Interviewer: The target is Cmr5, a bacterial protein associated with the CRISPR type III-B/RAMP module, and the binder is a 79-residue minibinder.

Target sequence: MTTRTESQQTLDQRRAQHAWQAIEKLDRFSNQQRDEYAREAKKLPVRIMASGLGQALAFICAKASDKKETLSQLHRDLTDWVLNGRGLKGAAPESLLQSVFRGDADFMRRATNEVLAYLQWLNRFAEAKGLGKSND

Starting binder: SREALIEMVKESLIDEFDDIARDAPRLRPAARRMRDDLRRVPGADRRLLERQRRYIERDGAPEWAEAVPLIDYLLRLLQ

This is the structural model for those sequences.
């Protein structure tokens, strides 16, 4: 991702840069694990529309137990962007899920919008790298 | 549009039944049937979705959990 200057980035440029770095960090995982991450990320926008951010994150965390490290990584990437990159003030700075549980309606609304905007870039970059196809 | 949203949620539900069939061998035949039934019907079919919802509720397996909100959302969109 190339910026115009180091001192001047739009919010959307920062979103894209963070999402690209999140996809690049997946290189430490196997191909199967990277596809798992991408499939879960692809499902998120519709799940958020259907059930809200809190329930969508709860499903990810429940599946991320000690067996699916990539789902933990997905939750951490969303946490990092929303709470550290975008800078929304969450009650639990290490966990977006916990911040959503502890937050008020304004936090929920802002975090939801930010996650959806971030996922547009994340999913675009995952698709560009061919992730999430579960094929040969 | 509302029709486009319905199609988007339907595709997500189809994908979820695929994932269940991949990950839960006991549910695989039922999940494949539900996926295939959705593919066979154009648009979204209220009676089909209600039958799938009742089956899942009666079966009770936790692996269906992520499909339920999608079925319920589709049913709301069809009201």
């Amino acid at each position: 991702m190339t910026t115009r200057t180091e001192s001047q980035q739009t919010l959307d440029q920062r979103r894209a840069q963070h999402a690209w770095q999140a996809i690049e960090k997946l290189d430490r995982f196997s191909n199967q694990q990277r596809d798992e991450y991408a499939r879960e990320a692809k499902k998120l926008p519709v799940r958020i529309m259907a059930s809200g951010l809190g329930q969508a994150l709860a499903f990810i965390c429940a599946k991320a137990s000690d067996k699916k490290e990539t789902l933990s990584q997905l939750h951490r990437d969303l946490t990092d962007w929303v709470l550290n990159g975008r800078g929304l003030k969450g009650a639990a700075p290490e966990s977006l899920l916990q911040s959503v549980f502890r937050g008020d309606a304004d936090f929920m609304r802002r975090a939801t919008n930010e996650v959806l905007a971030y996922l547009q870039w994340l999913n675009r970059f995952a698709e560009a790298k061919g992730l999430g196809k579960s094929n040969d | 549009s509302r029709e486009a949203l319905i199609e988007m949620v339907k595709e997500s539900l189809i994908d979820e039944f695929d994932d269940i069939a991949r990950d839960a061998p006991r549910l695989r035949p039922a999940a494949r049937r539900m996926r295939d039934d959705l593919r066979r019907v154009p648009g979204a079919d209220r009676r089909l979705l209600e039958r799938q919802r009742r089956y899942i509720e009666r079966d009770g397996a936790p692996e269906w959990a992520e499909a339920v909100p999608l079925i319920d959302y589709l049913l709301r969109l069809l009201q």

What is the site like?

Designer: It is mostly helical, with a hydrophobic patch of target Val46, Met49, Ala50 and Phe59 beside the basic Lys43, Arg47 and Lys63. Binder helices 1 and 4 cover the patch and meet those charges with Glu16, Asp19 and Glu66. Every structure and binding outcome here is a computer prediction, not a measurement.

Interviewer: Does S12K/D19E/R22Q/Y73L bind more tightly or more loosely than the start?

Designer: Far more loosely, in the prediction. Originally, binder Ser12 rests against target Val46, Asp19 pairs with target Lys43, Arg22 lies near target Arg39, and Tyr73 covers target Met49 and Ala50. The variant has no reliable placement, so the cause is unclear.

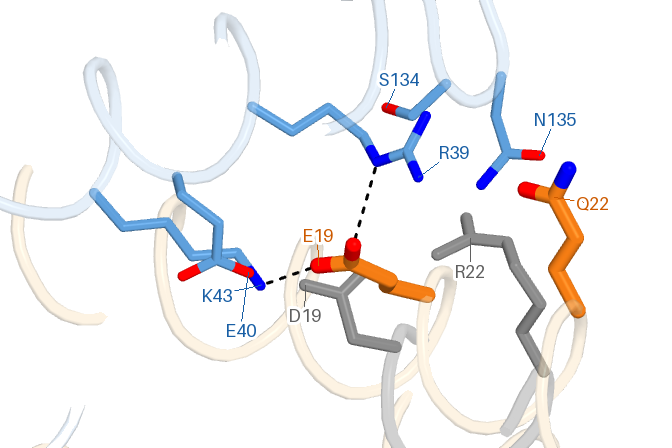
D19E and R22Q near target Arg39, Glu40 and Lys43, with old side chains gray, new ones orange and target residues blue. Here and below, any dashes link polar atoms that lie close in one sampled model; the text goes by what most predictions agree on, which may be fewer bonds.

Interviewer: Does L5F/M8Q/D19E/P69K gain or lose affinity?

Designer: It loses a great deal of predicted affinity and finds no dependable pose. Binder Leu5, Met8 and Pro69 normally touch target Met49, Val46 and Phe59, respectively. Polar glutamine and charged lysine may suit that greasy surface poorly.

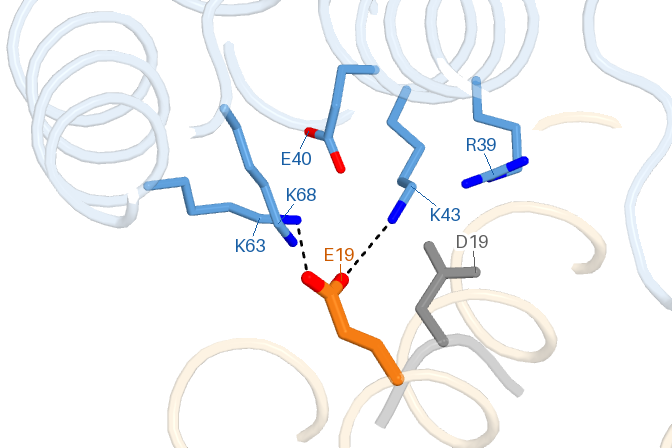
D19E near target Arg39, Glu40 and Lys43.

Interviewer: Does M8K/P42E/D45A/Y73F cost us any binding?

Designer: Yes, predicted binding drops sharply, with no convincing complex. Binder loop residues Pro42 and Asp45 have no steady contact to lose. A charge facing target Val46, or removal of the binder's Tyr73 hydroxyl, could be responsible.

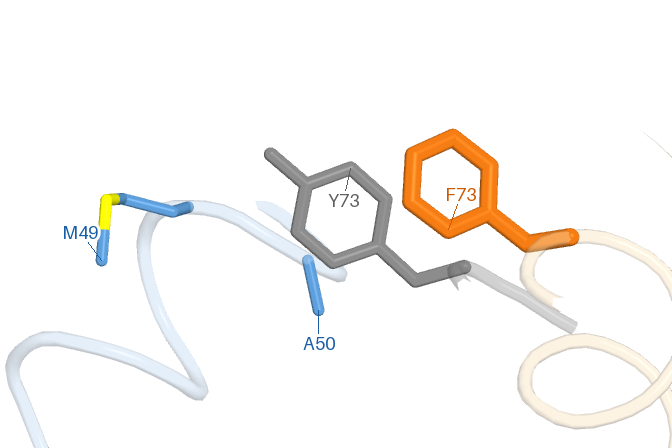
Y73F laid onto the parent's pose, beside target Met49 and Ala50.

Interviewer: Will I56A/Y73L engage the target more strongly?

Designer: No, less strongly, as modelled. Binder Leu73 still covers target Met49 and Ala50, but binder Arg76 loses its hydrogen bond to that alanine's backbone. I56A, in helix 3 away from the interface, might also loosen the binder's own packing.

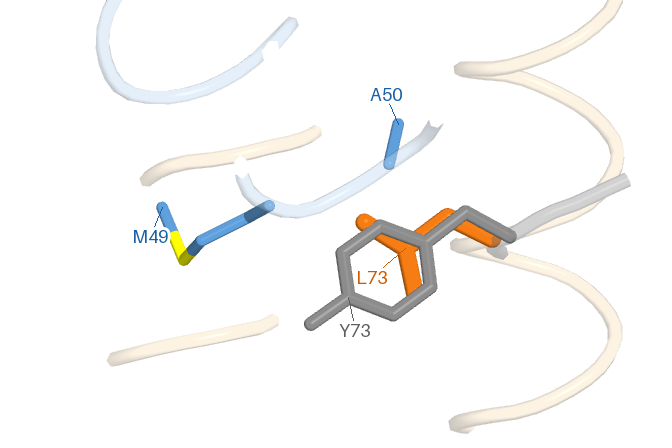
Y73L beside target Met49 and Ala50.

Interviewer: True or false: P69R/Y73L changes binding very little.

Designer: False; computed binding deteriorates badly, and the pose becomes uncertain. The drop exceeds that of the previous design, which also has Y73L, suggesting that arginine is a poor replacement for compact proline against target Phe59.

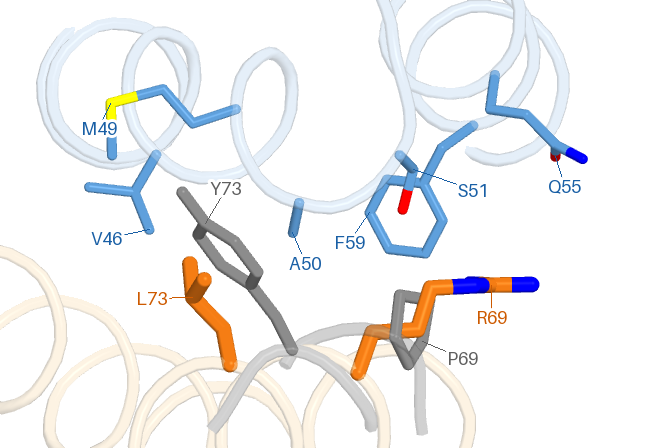
P69R and Y73L near target Met49, Ala50 and Phe59.

Interviewer: What's the likely effect of S12I/D19W?

Designer: A large predicted loss, with no trustworthy pose. Tryptophan cannot reproduce binder Asp19's salt bridge to target Lys43, and isoleucine adds bulk beside target Val46. Either could matter.

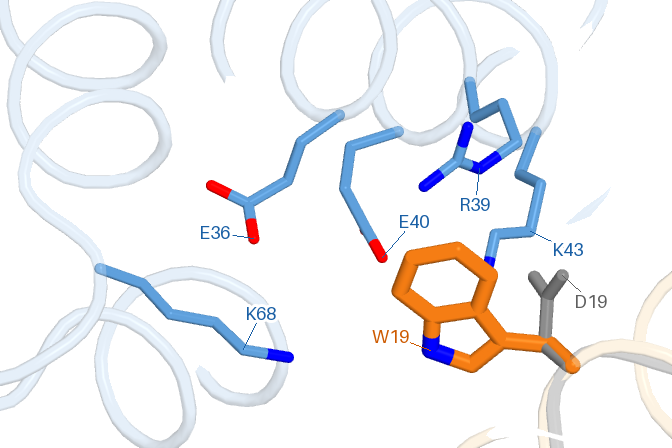
D19W laid onto the parent's pose, near target Arg39, Glu40 and Lys43.

Interviewer: Is M34L/P69L a tighter or looser binder?

Designer: Tighter, by prediction, and it becomes the parent sequence. Binder Leu69 takes over proline's contact with target Phe59, while Leu34 in helix 2 stays off the interface. Binder Asp23 gains a salt bridge to target Lys68, and binder Glu66 stops packing against target Lys63. Neither substitution can take sole credit.

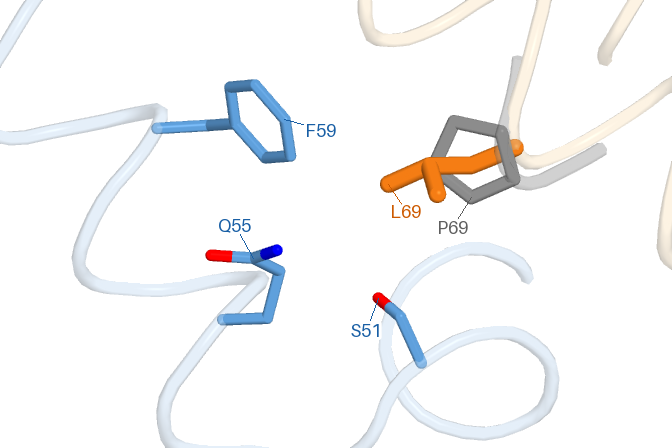
P69L near target Ser51, Gln55 and Phe59.

Interviewer: Does affinity rise or fall with E16P/D19E/E66R/Y73Q?

Designer: Predicted affinity falls steeply, leaving no settled pose. Binder Glu16 and Glu66 together supply salt bridges to target Lys43, Arg47 and Lys63. Proline removes one acid and may distort helix 1, while arginine reverses the other's charge.

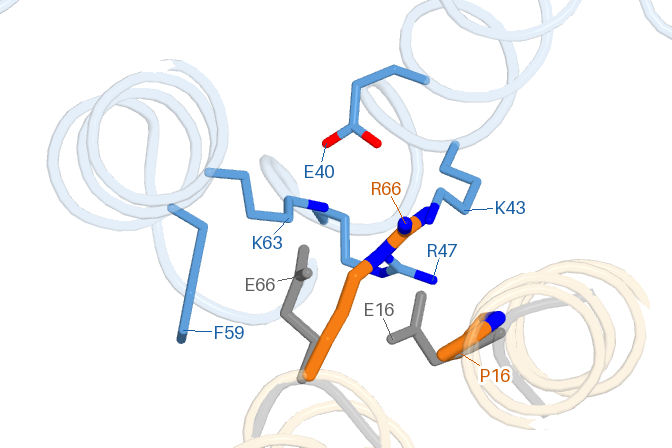
E66R and E16P laid onto the parent's pose, near target Lys43, Arg47 and Lys63.

Interviewer: Is there a binding cost to S12V/R35Y?

Designer: No, it gains binding in the model and is the new parent sequence. Binder Ser12 touches target Val46 and hydrogen-bonds to target Arg47; valine gives up that bond but nestles against both target Val46 and Lys43. Binder Asp15 also packs against that lysine. The added packing plausibly helps, though R35Y, which makes no steady contact, could act indirectly.

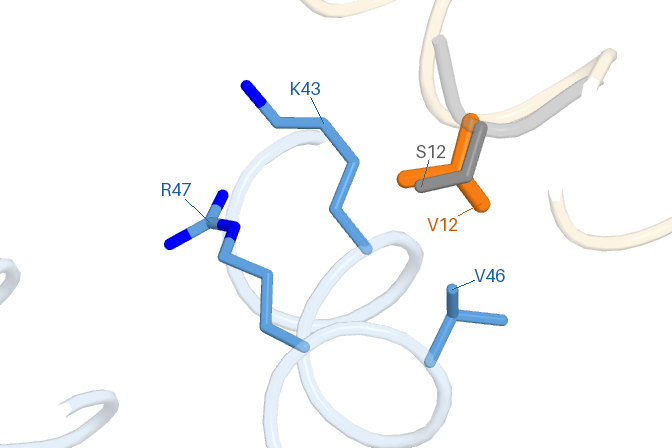
S12V beside target Lys43, Val46 and Arg47.

Interviewer: Will E66Y/Y73L give a stronger grip?

Designer: No, a far weaker one is predicted. Binder Tyr66 trades glutamate's salt bridges with target Arg47 and Lys63 for hydrogen bonds to target Ser51 and the Arg47 backbone. Binder Leu73 keeps tyrosine's packing partners, but binder Ala65 and Leu69 come away from target Phe59, and binder Arg22 from target Arg39.

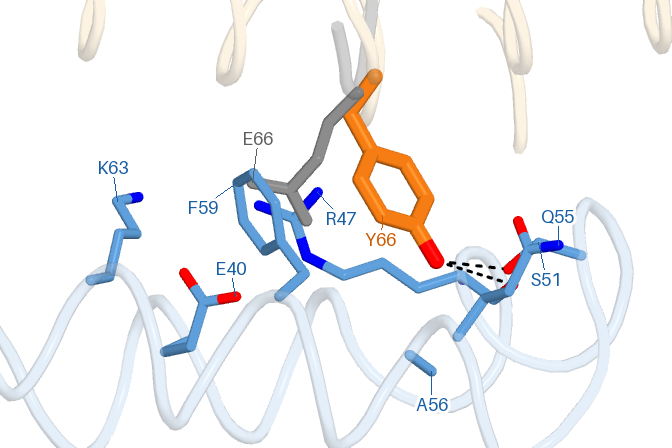
E66Y near target Arg47, Ser51, Phe59 and Lys63.

Interviewer: True or false: Y35R/E66Y/L69P/Y73L makes little difference.

Designer: False; predicted binding improves, making this the parent sequence. Binder Tyr66 lies against target Phe59 and Lys63, with a backbone hydrogen bond to target Arg47, and no longer puts an acid near target Glu40. Binder Pro69 touches target Phe59, Leu73 covers target Met49 and Ala50, and Glu16 picks up the salt bridge to target Lys63.

Only the restored binder Arg35 and Pro69 distinguish this from the previous design. Since position 35 makes no steady contact, I infer that Tyr66 shares target Phe59 more comfortably with proline than with leucine. A substitution's value can depend on its neighbours.

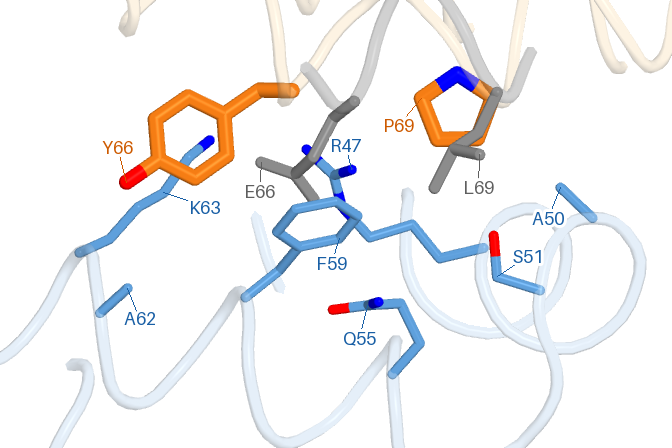
E66Y and L69P near target Arg47, Phe59 and Lys63.

Interviewer: What should we expect from Y66E/L73F?

Designer: A loss in predicted binding. Binder Glu66 regains its salt bridges but again sits near target Glu40, while binder Phe73 touches the same residues as leucine. Repulsion or a poorer fit may contribute; the contacts don't settle it.

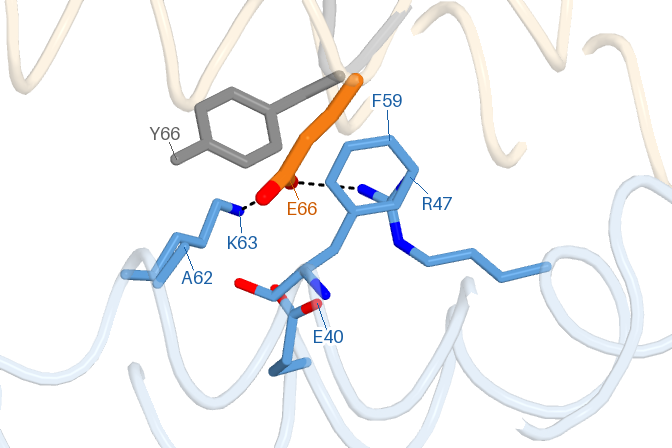
Y66E near target Glu40, Arg47, Phe59 and Lys63.

Interviewer: Does D15E/D19Q/R22S/P69F tighten or loosen binding?

Designer: It loosens modelled binding greatly, and no clear pose emerges. Among the helix 1 substitutions, D19Q removes the charge that pairs with target Arg39 and Lys43. Binder Phe69 might also crowd the space around target Phe59.

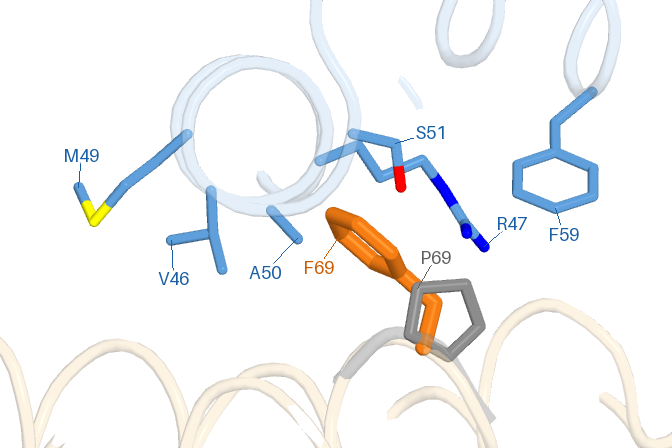
P69F laid onto the parent's pose, near target Ala50, Ser51 and Phe59.

Interviewer: Does E16W/R22Q/R39N/L73E lose or gain affinity?

Designer: It loses heavily in the prediction and cannot be placed reliably. The binder's own Arg39 is peripheral, so likelier causes are losing Glu16's salt bridges to target Lys43, Arg47 and Lys63, and putting an acid against target Met49 and Ala50.

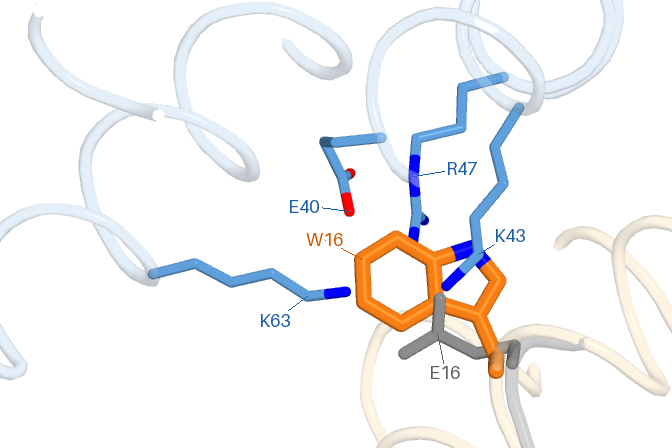
E16W laid onto the parent's pose, near target Lys43, Arg47 and Lys63.

Interviewer: Does A65L/L73T cost anything?

Designer: Yes, computed binding weakens. The smaller, more polar binder Thr73 keeps target Ala50 but lets go of target Met49, which may explain it. Binder Leu65, like alanine, only grazes target Phe59.

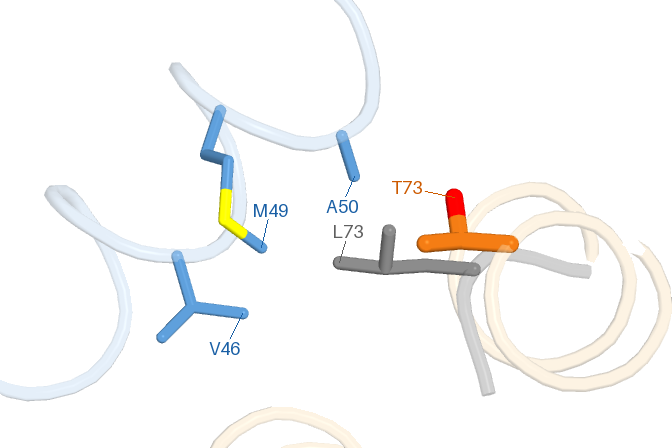
L73T near target Val46, Met49 and Ala50.

Interviewer: Will E11H/D18N make the binder hold on more strongly?

Designer: No, about as strongly, by prediction, so the parent sequence stays. Both sit at the interface's edge on helix 1. Binder His11 loses a glancing contact with target Lys42, and binder Asn18 just brushes target Ser134 and Asp136.

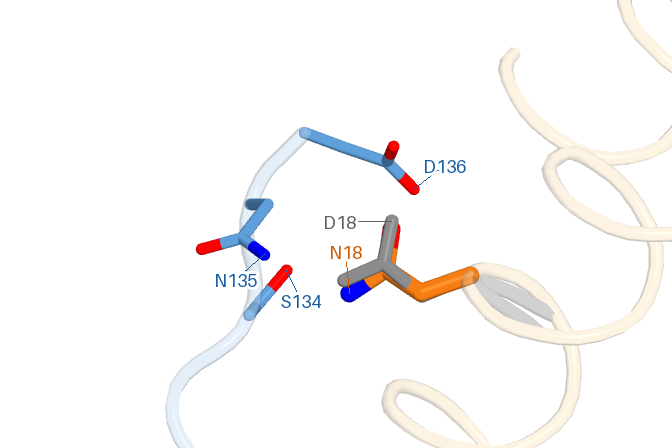
D18N near target Ser134, Asn135 and Asp136.

Interviewer: True or false: V9M/A65V/L70I/R76K leaves binding much the same.

Designer: False; predicted binding declines. Binder Met9 retains the contact with target Val46, which binder Ile70 now joins more fully, and binder Val65 meets target Phe59. Binder Lys76 loses arginine's faint contact with target Met49 and Ala50. These contacts don't readily explain the decline.

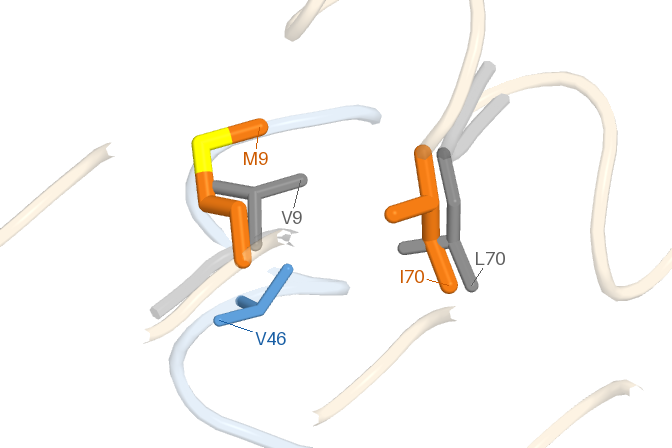
L70I and V9M beside target Val46.

Interviewer: Which design is best overall?

Designer: The one carrying S12V/M34L/E66Y/Y73L relative to the start. It is predicted to bind far better than the starting binder, with a confidently modelled interface.

Its sequence is: SREALIEMVKEVLIDEFDDIARDAPRLRPAARRLRDDLRRVPGADRRLLERQRRYIERDGAPEWAYAVPLIDLLLRLLQ

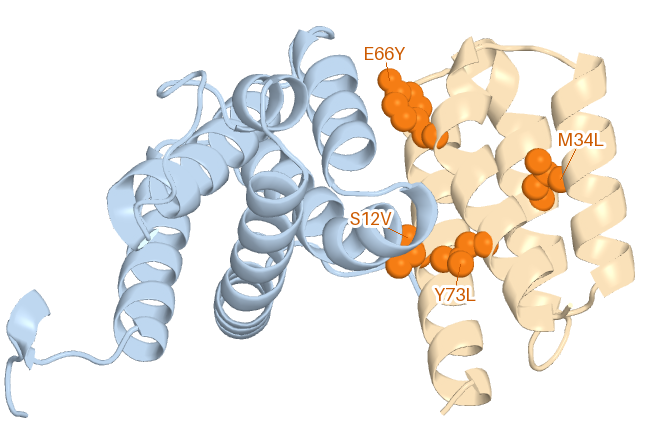
The whole final complex, with the target pale blue, the binder pale orange and side chains that differ from the start as orange spheres.

Interviewer: So what does this target want from a binder?

Designer: The predictions favor hydrophobic packing bordered by acids. On binder helix 1, Leu5 meets target Met49, while Met8, Val9 and Val12 gather around target Val46. Binder Glu16, Asp19 and Asp23 pair with the target's lysines and arginines. On helix 4, the favored combination is aromatic Tyr66 and compact Pro69 at target Phe59, with nonpolar Leu73 spanning target Met49 and Ala50.

They disfavor designs that remove the acids at binder positions 16 or 19, put charged or small polar side chains at 8, 69 or 73, or combine Tyr66 with Leu69. Every design changes several residues together, so these preferences are inferences, best applied in combination.